Designing a nanobody against protein O13800

This site on the target, the protein with UniProt accession O13800, poses a mixed chemical problem. Strands, helices and loops bring hydrophobic side chains together with acids and an arginine, so a binder must cover greasy surface while compensating the polar groups it takes away from water.

Target sequence: MNQVTQFSGNSANLMLYWILKSYYSRFDRIMWIDTLGTFNPAALPLPCLEKTMLVRSFDAQGLKDAVDELESNLKSSEDQAYALCIDSFSNPIGLLMAQGNISFAHAFMMTLGRKCRILTRKFRLAVYLSTSLVYIKQLHLSKPALGNSWPFCLDHSYILEDQQHNKCLVHCNQSRKDLLGCSQLFLLLKGSFTHEYLTIDFYNGTPVSVSSKLHVSPSLYHSSTLNSPS

Starting nanobody: DVQLVESGGGLVQPGGSLRLSCAASGRTFSSYAVGWFRQAPGKEREFIGAISGSGGSTYYTVSEKGRFTISRDNSKNTLYLQMNSLRPEDTAVYYCAAKEYFTAVSYSDYDYWGQGTLVTVSS

Backbone model:
Amino acid sequence: MNQVTQFSGNSANLMLYWILKSYYSRFDRIMWIDTLGTFNPAALPLPCLEKTMLVRSFDAQGLKDAVDELESNLKSSEDQAYALCIDSFSNPIGLLMAQGNISFAHAFMMTLGRKCRILTRKFRLAVYLSTSLVYIKQLHLSKPALGNSWPFCLDHSYILEDQQHNKCLVHCNQSRKDLLGCSQLFLLLKGSFTHEYLTIDFYNGTPVSVSSKLHVSPSLYHSSTLNSPS
Amino acid sequence: DVQLVESGGGLVQPGGSLRLSCAASGRTFSSYAVGWFRQAPGKEREFIGAISGSGGSTYYTVSEKGRFTISRDNSKNTLYLQMNSLRPEDTAVYYCAAKEYFTAVSYSDYDYWGQGTLVTVSS
């Protein structure tokens, strides 16, 4: 069964590229919805690009239209495996909210999120989303955007916190039914250290890899210092 | 029913730019997804990209690496293809096509086709 997975933070799109670079052979078709205009084809191997449909959608209606197009593709090709990547899901929703009708924007977001989740249950579809983080002054921490109801549309949620030396600390924010599914994902390589390996743990049907110890359990060490503004 | 007529093809030097137009007539243009295809001599017809009826989403094969941009103007019933950094390999007959928005994937079968416009990239 395929699932809806969210990555949140400034480097979240690097996880989307990493997933596709590592696992594109598992999919017959890929749809990449680019809501920021920042898609980088140089980040993916040519065989991956050849099965990728790039969709540029800069508002919430365009995002919905792209998901509706995916649904049509899934219905006409039920034996094919699909990946959907959305970079970023939070941007067009945030723009819709900024137009002043928060209740409409929230309903639009929840309807679209539920649709994505239903599609992953009905078809051979994996969904990977990127979202922004928001800082909560009262709690001195950052959490994924889109509010408290949004996680009900997700199977997994991971937070990427940028570190020094072009590294990212990855926290499991949410994983269904799997206490071990909150495994720590260590390090996105951003260029300067050739001897470090990206370590990604995926649970509940998602492939996993684990490297040698660099930062085995860093979440408790970093939560207070990363979220301690002046 | 919609009728499609391409224009703007011609001879262009490598590295140049060209803008193709596709004029639509007949039924309401905004109810169709519309796209561009090309066919080089001796090759199969190749999907370039498409745009939704609303214009809110554009769809591309990424093999072109961002050199091509699709847009539409529903008030003028016109689809556009902007081609930049043209290469001799882009020499082809370029076609516009339309399908009903709610039907299959943007690179699936299209219902309506133009006659095509020839683009030649040569020094």

All structures here are computed rather than measured, as is every verdict on whether a swap strengthens binding, weakens it or leaves it alone. Residues are numbered sequentially along each chain, not by an antibody scheme. Each variant is made from, and compared with, the best design so far, called the template.

Q: What does T61A/A104Y, in the binder's framework and CDR3, do to the starting design?

A: Predicted binding is about the same, and the template stays. Binder Thr61 only grazes target Thr52 and Met53, while Ala104 brushes target Glu69, Ser72, Asn73 and Ser76. Neither replacement can be placed reliably, so the contacts offer little explanation.

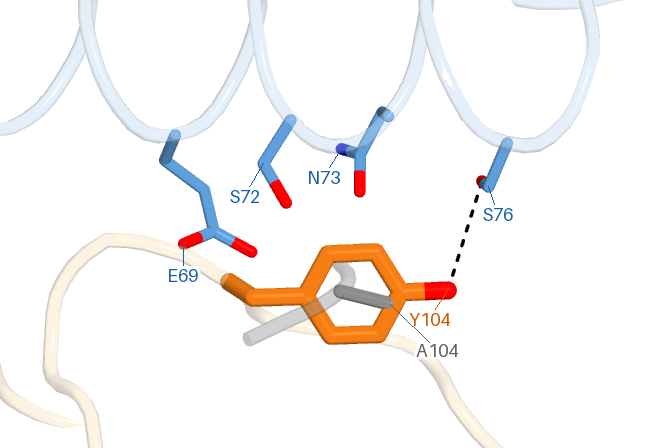
The A104Y swap, with the old side chain in gray, the new one in orange, and target Glu69, Ser72, Asn73 and Ser76 in blue. Here and below, any dashes link polar atoms that lie close in one sampled model; only those that persist from model to model count as bonds in the text.

Q: How does S52R, in CDR2, fare?

A: This variant is a far better predicted binder and becomes the template. Binder Ser52 scarcely reaches target Asp65, whereas arginine forms a salt bridge with target Glu69, which loses its bridge to binder Lys99. A long, positive side chain here probably suits the acidic face of the target helix.

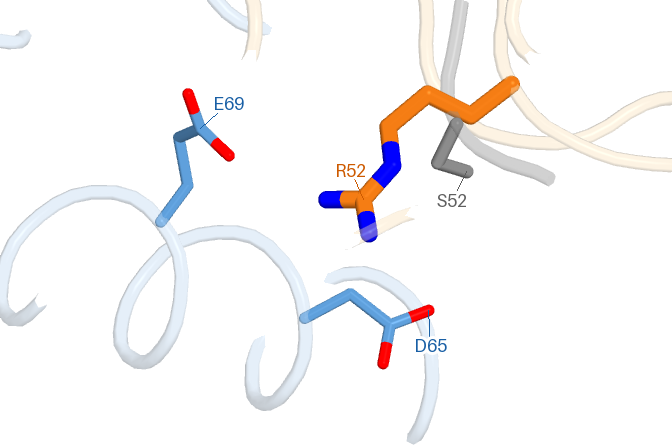
The S52R swap with target Asp65 and Glu69.

Q: What follows from R52S/T61A/S106W, spanning CDR2, the framework and CDR3?

A: Predicted binding is weaker, so the template is kept. Binder position 52 gives up its salt bridge, and Ala61 remains as peripheral as threonine. Trp106 lies against target Arg29, Met31, Met53, Asn73 and Tyr82, yet this broad contact does not rescue the variant. Given the effect of S52R alone, losing the arginine is the likeliest cause.

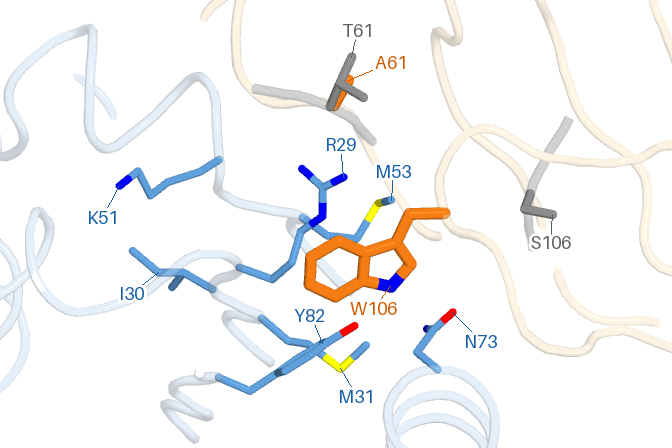
The S106W and T61A swaps, with target residues including Arg29, Met31, Met53, Asn73 and Tyr82.

Q: Where does R52Y/T58I/Y59W, all within CDR2, stand?

A: It is probably a poorer predicted binder and is set aside. Binder Tyr52 only skims target Asp65 and Glu69, with no charge to pair with either. Ile58 keeps the backbone hydrogen bond to target Arg56. Trp59 retains the tyrosine's contacts with target Met53, Val55 and Glu69 and adds Met31 and Ala66. The missing charge may outweigh the added packing, though the swaps are not separated.

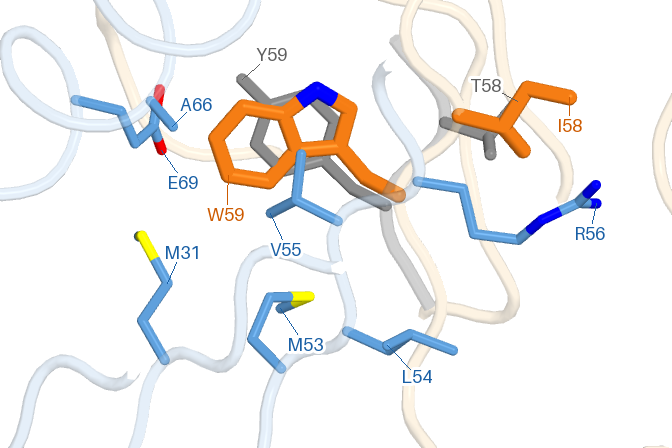
The Y59W and T58I swaps, with target residues including Met31, Met53, Val55, Arg56, Ala66 and Glu69.

Q: What is the effect of G56N in CDR2?

A: The swap is predicted to improve binding and joins the template. Binder Gly56 has no steady contact, and asparagine only just meets target Arg56, which hardly explains the gain. Replacing a flexible glycine might steady the loop.

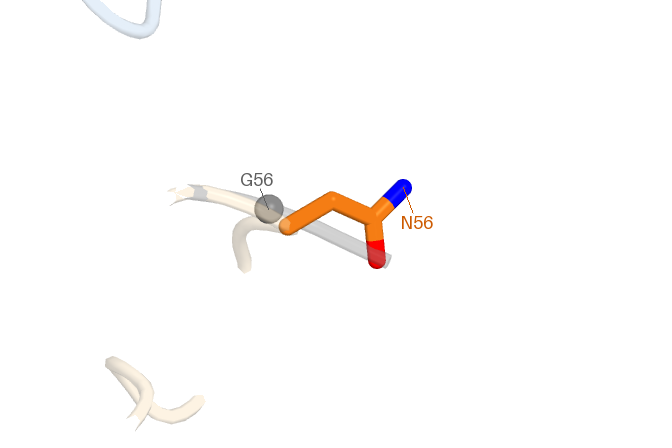
The G56N swap, with no target residue near enough to draw.

Q: How does R27F/T103R, in CDR1 and CDR3, compare?

A: It probably comes out behind in the prediction, and neither swap is kept. Neither position holds a steady target contact before or after. Elsewhere, binder Tyr107 gains a hydrogen bond to target Arg29, while binder Ser57 loses one to target Ser57. Any cost appears indirect.

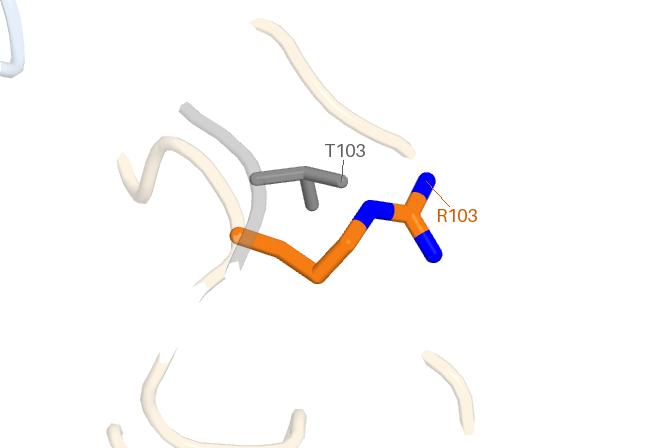
The T103R swap, with no target residue within drawing range.

Q: What happens with Y101N/Y107E in CDR3?

A: Predicted binding is essentially unchanged, and the template stands. Binder Tyr101 lightly touches target Asp65, and Tyr107 rests on target Arg29 and Met53. Neither replacement keeps a steady contact, suggesting that these rings contribute little.

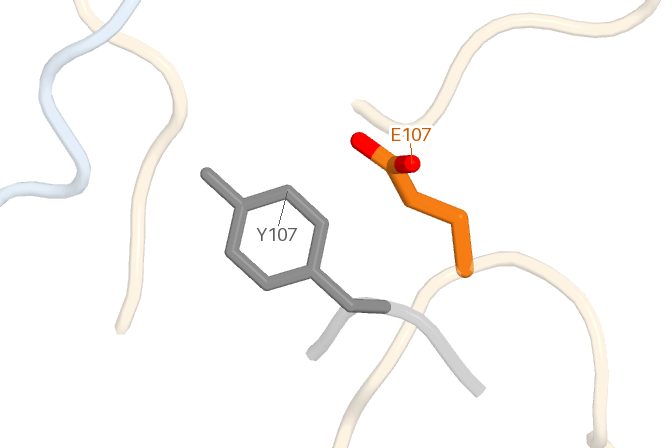
The Y107E swap, with the old binder laid onto the new pose and no target residue close enough to show.

Q: What comes of S57T/T58E/V105M/S106Y, divided between CDR2 and CDR3?

A: The variant comes out about level in the prediction and is not adopted. Binder Glu58 adds a salt bridge to target Arg56 while preserving their backbone bond. However, Thr57 lacks the serine's hydrogen bond to target Ser57, and Tyr106 loses side-chain hydrogen bonds to target Glu69 and Asn73, along with packing on Met53. Binder positions 105 and 106 both keep backbone bonds to Glu69. Gains and losses may cancel.

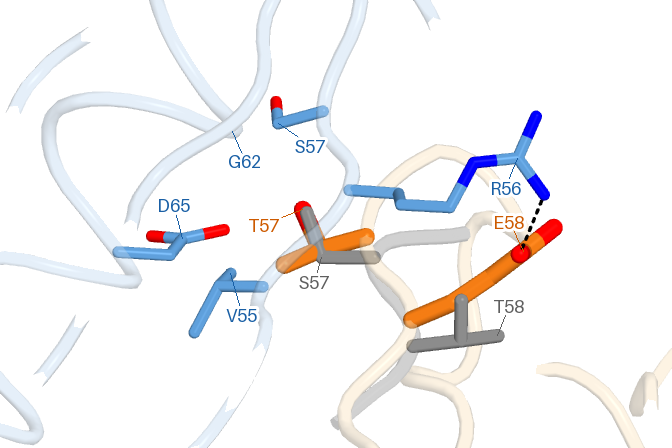
The S57T and T58E swaps with target Val55, Arg56, Ser57, Gly62 and Asp65.

Q: How does T58E/V62L, in CDR2 and the framework, turn out?

A: Predicted binding is stronger, and both swaps enter the template. Binder Glu58 again pairs its charge with target Arg56, and also leans on target Phe58. Leu62 covers target Leu49, Thr52 and Leu54, as valine does, and extends to Phe39. Nearby, binder Asn56 gains a backbone hydrogen bond with target Phe58, although binder Ser57 loses its bond to target Ser57. Charge pairing, fuller hydrophobic packing or both could be responsible.

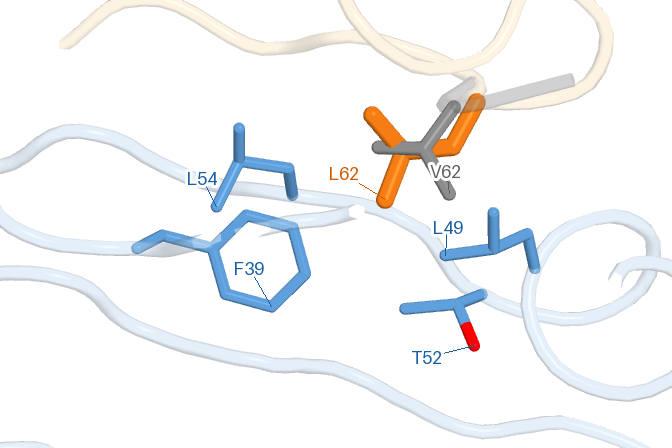
The V62L swap with target Phe39, Leu49, Thr52 and Leu54.

Q: What does the framework reversal L62V do alone?

A: It makes little difference to predicted binding, and the template retains Leu62. Valine loses target Phe39 but still meets Leu49, Thr52 and Leu54. This points to T58E as the likelier source of the preceding gain, its benefit perhaps masked by companion swaps in the earlier variant.

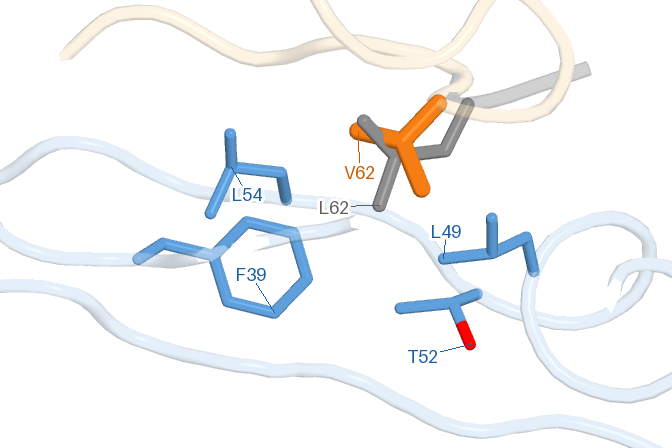
The L62V swap with target Phe39, Leu49, Thr52 and Leu54.

Q: What is the result of Y59F/K65Y/A104L, across CDR2, the framework and CDR3?

A: This variant is a far poorer predicted binder and is discarded. Binder Phe59 keeps the tyrosine's packing and adds target Ala66, Tyr65 sits on target Leu46 as lysine does, and Leu104 gains packing and a backbone hydrogen bond with target Glu69. Elsewhere, binder Phe47 leaves target Met53, and binder Ser106 loses its backbone bond to Glu69. These shifts do not clearly explain so large a drop. Removing the hydroxyl at 59 or the charge at 65 may matter, but neither is tested alone.

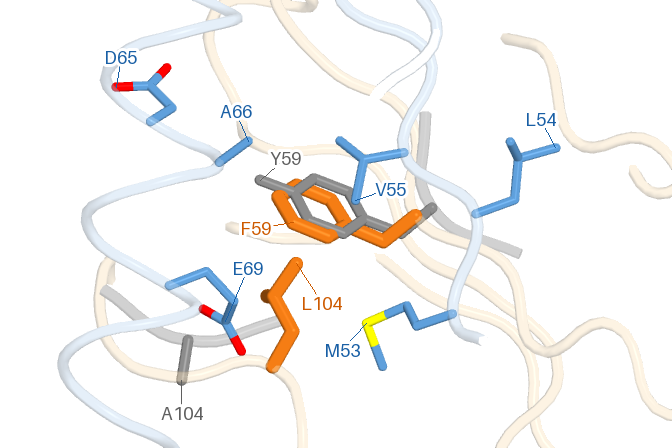
The Y59F and A104L swaps with target Met53, Leu54, Val55, Asp65, Ala66 and Glu69.

Q: What about S54R/A104L, in CDR2 and CDR3?

A: Predicted binding holds roughly steady, leaving the template in place. Binder Ser54 has no stable partner, whereas Arg54 lies against target Gln61 and forms a salt bridge with Asp65. Leu104 again engages target Glu69. Binder Asn56 and Glu58 both lose contact with target Phe58, possibly offsetting these additions. A104L alone now seems an unlikely cause of the previous drop.

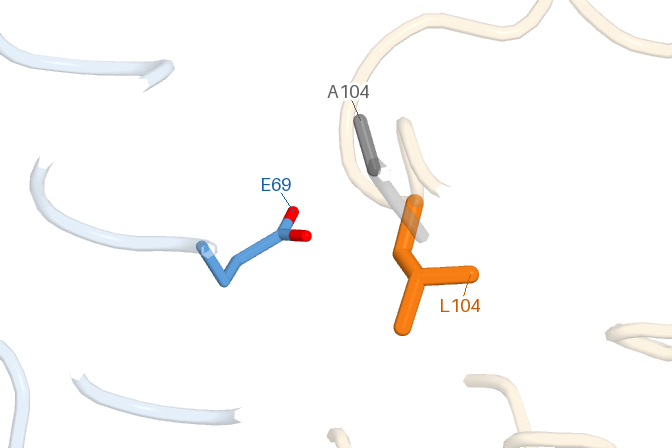
The A104L swap with target Glu69.

Q: How does V105N in CDR3 affect the design?

A: The prediction is about even, and Val105 stays. The valine's backbone hydrogen bond to target Glu69 gives way to asparagine packing on the same residue, while binder Arg52 gains a hydrogen bond to the backbone of target Asp65. The interface seems to tolerate this exchange.

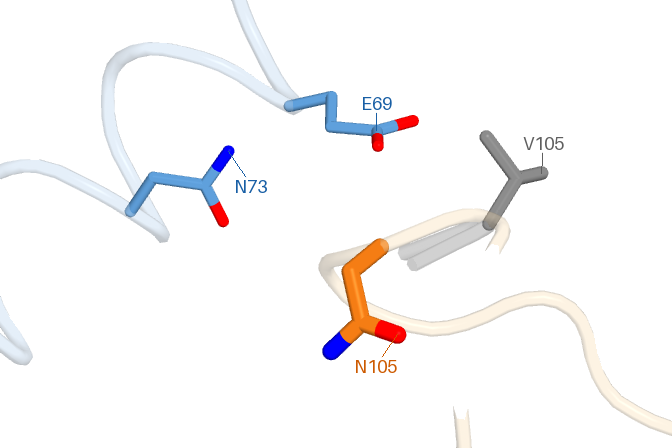
The V105N swap with target Glu69 and Asn73.

Q: Where does L62V/V105L, in the framework and CDR3, land?

A: It is a comparable predicted binder, and the template is unchanged. Binder Val62 again gives up target Phe39, and Leu105 packs against target Glu69 in place of the backbone bond. Binder Ser106 also loses its backbone bond to Glu69, while Tyr59 gains a hydrogen bond to it. This acid can apparently be satisfied in several ways.

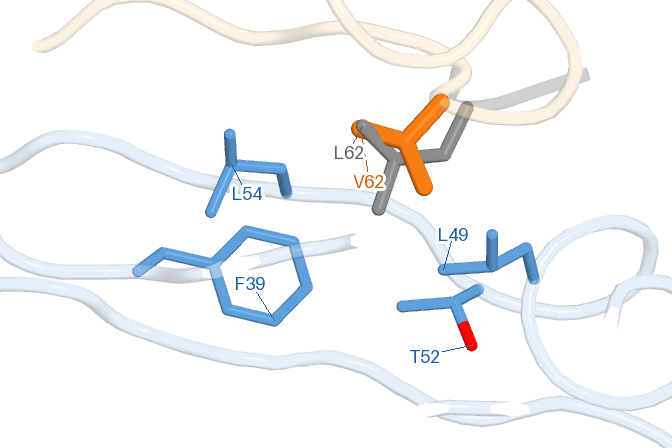
The L62V swap of this variant, with target Phe39, Leu49, Thr52 and Leu54.

The best design overall carries S52R/G56N/T58E/V62L. Its predicted binding is far stronger than that of the starting nanobody, and its interface is modelled with confidence.

Final sequence: DVQLVESGGGLVQPGGSLRLSCAASGRTFSSYAVGWFRQAPGKEREFIGAIRGSGNSEYYTLSEKGRFTISRDNSKNTLYLQMNSLRPEDTAVYYCAAKEYFTAVSYSDYDYWGQGTLVTVSS

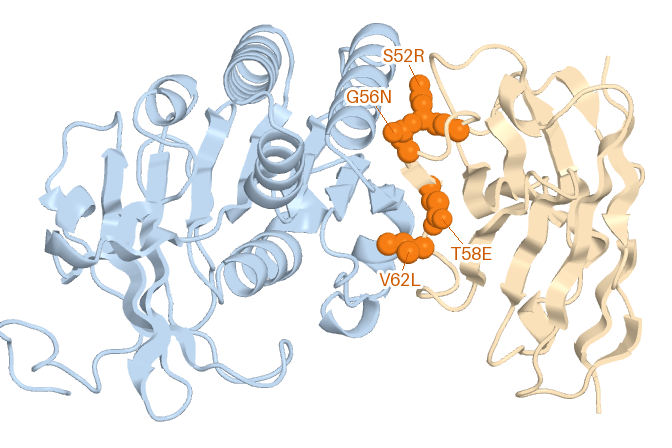
The whole final complex, with the target in pale blue, the binder in pale orange and the side chains that differ from the start as orange spheres.

The predictions favor a binder that pairs backbone to backbone with target Leu54, Arg56 and Phe58, through binder Tyr60, Glu58 and Asn56, and places complementary charges alongside. Arginine at binder position 52 has the clearest support. It initially bridges to target Glu69 and packs on Asp65 in the final model, so its value may lie in facing the acidic helix more than in one fixed bond. Asparagine is favored over glycine at 56, and glutamate probably suits 58, opposite target Arg56.

Around this core, binder Phe47 and Tyr59 cover target Met53, either valine or leucine at binder position 62 serves the hydrophobic patch around target Leu49 and Leu54, and CDR3 tolerates several substitutions. The predictions argue against replacing binder Arg52, against the combination Y59F/K65Y/A104L, and against assuming that a bulkier side chain helps simply because it touches more of the target.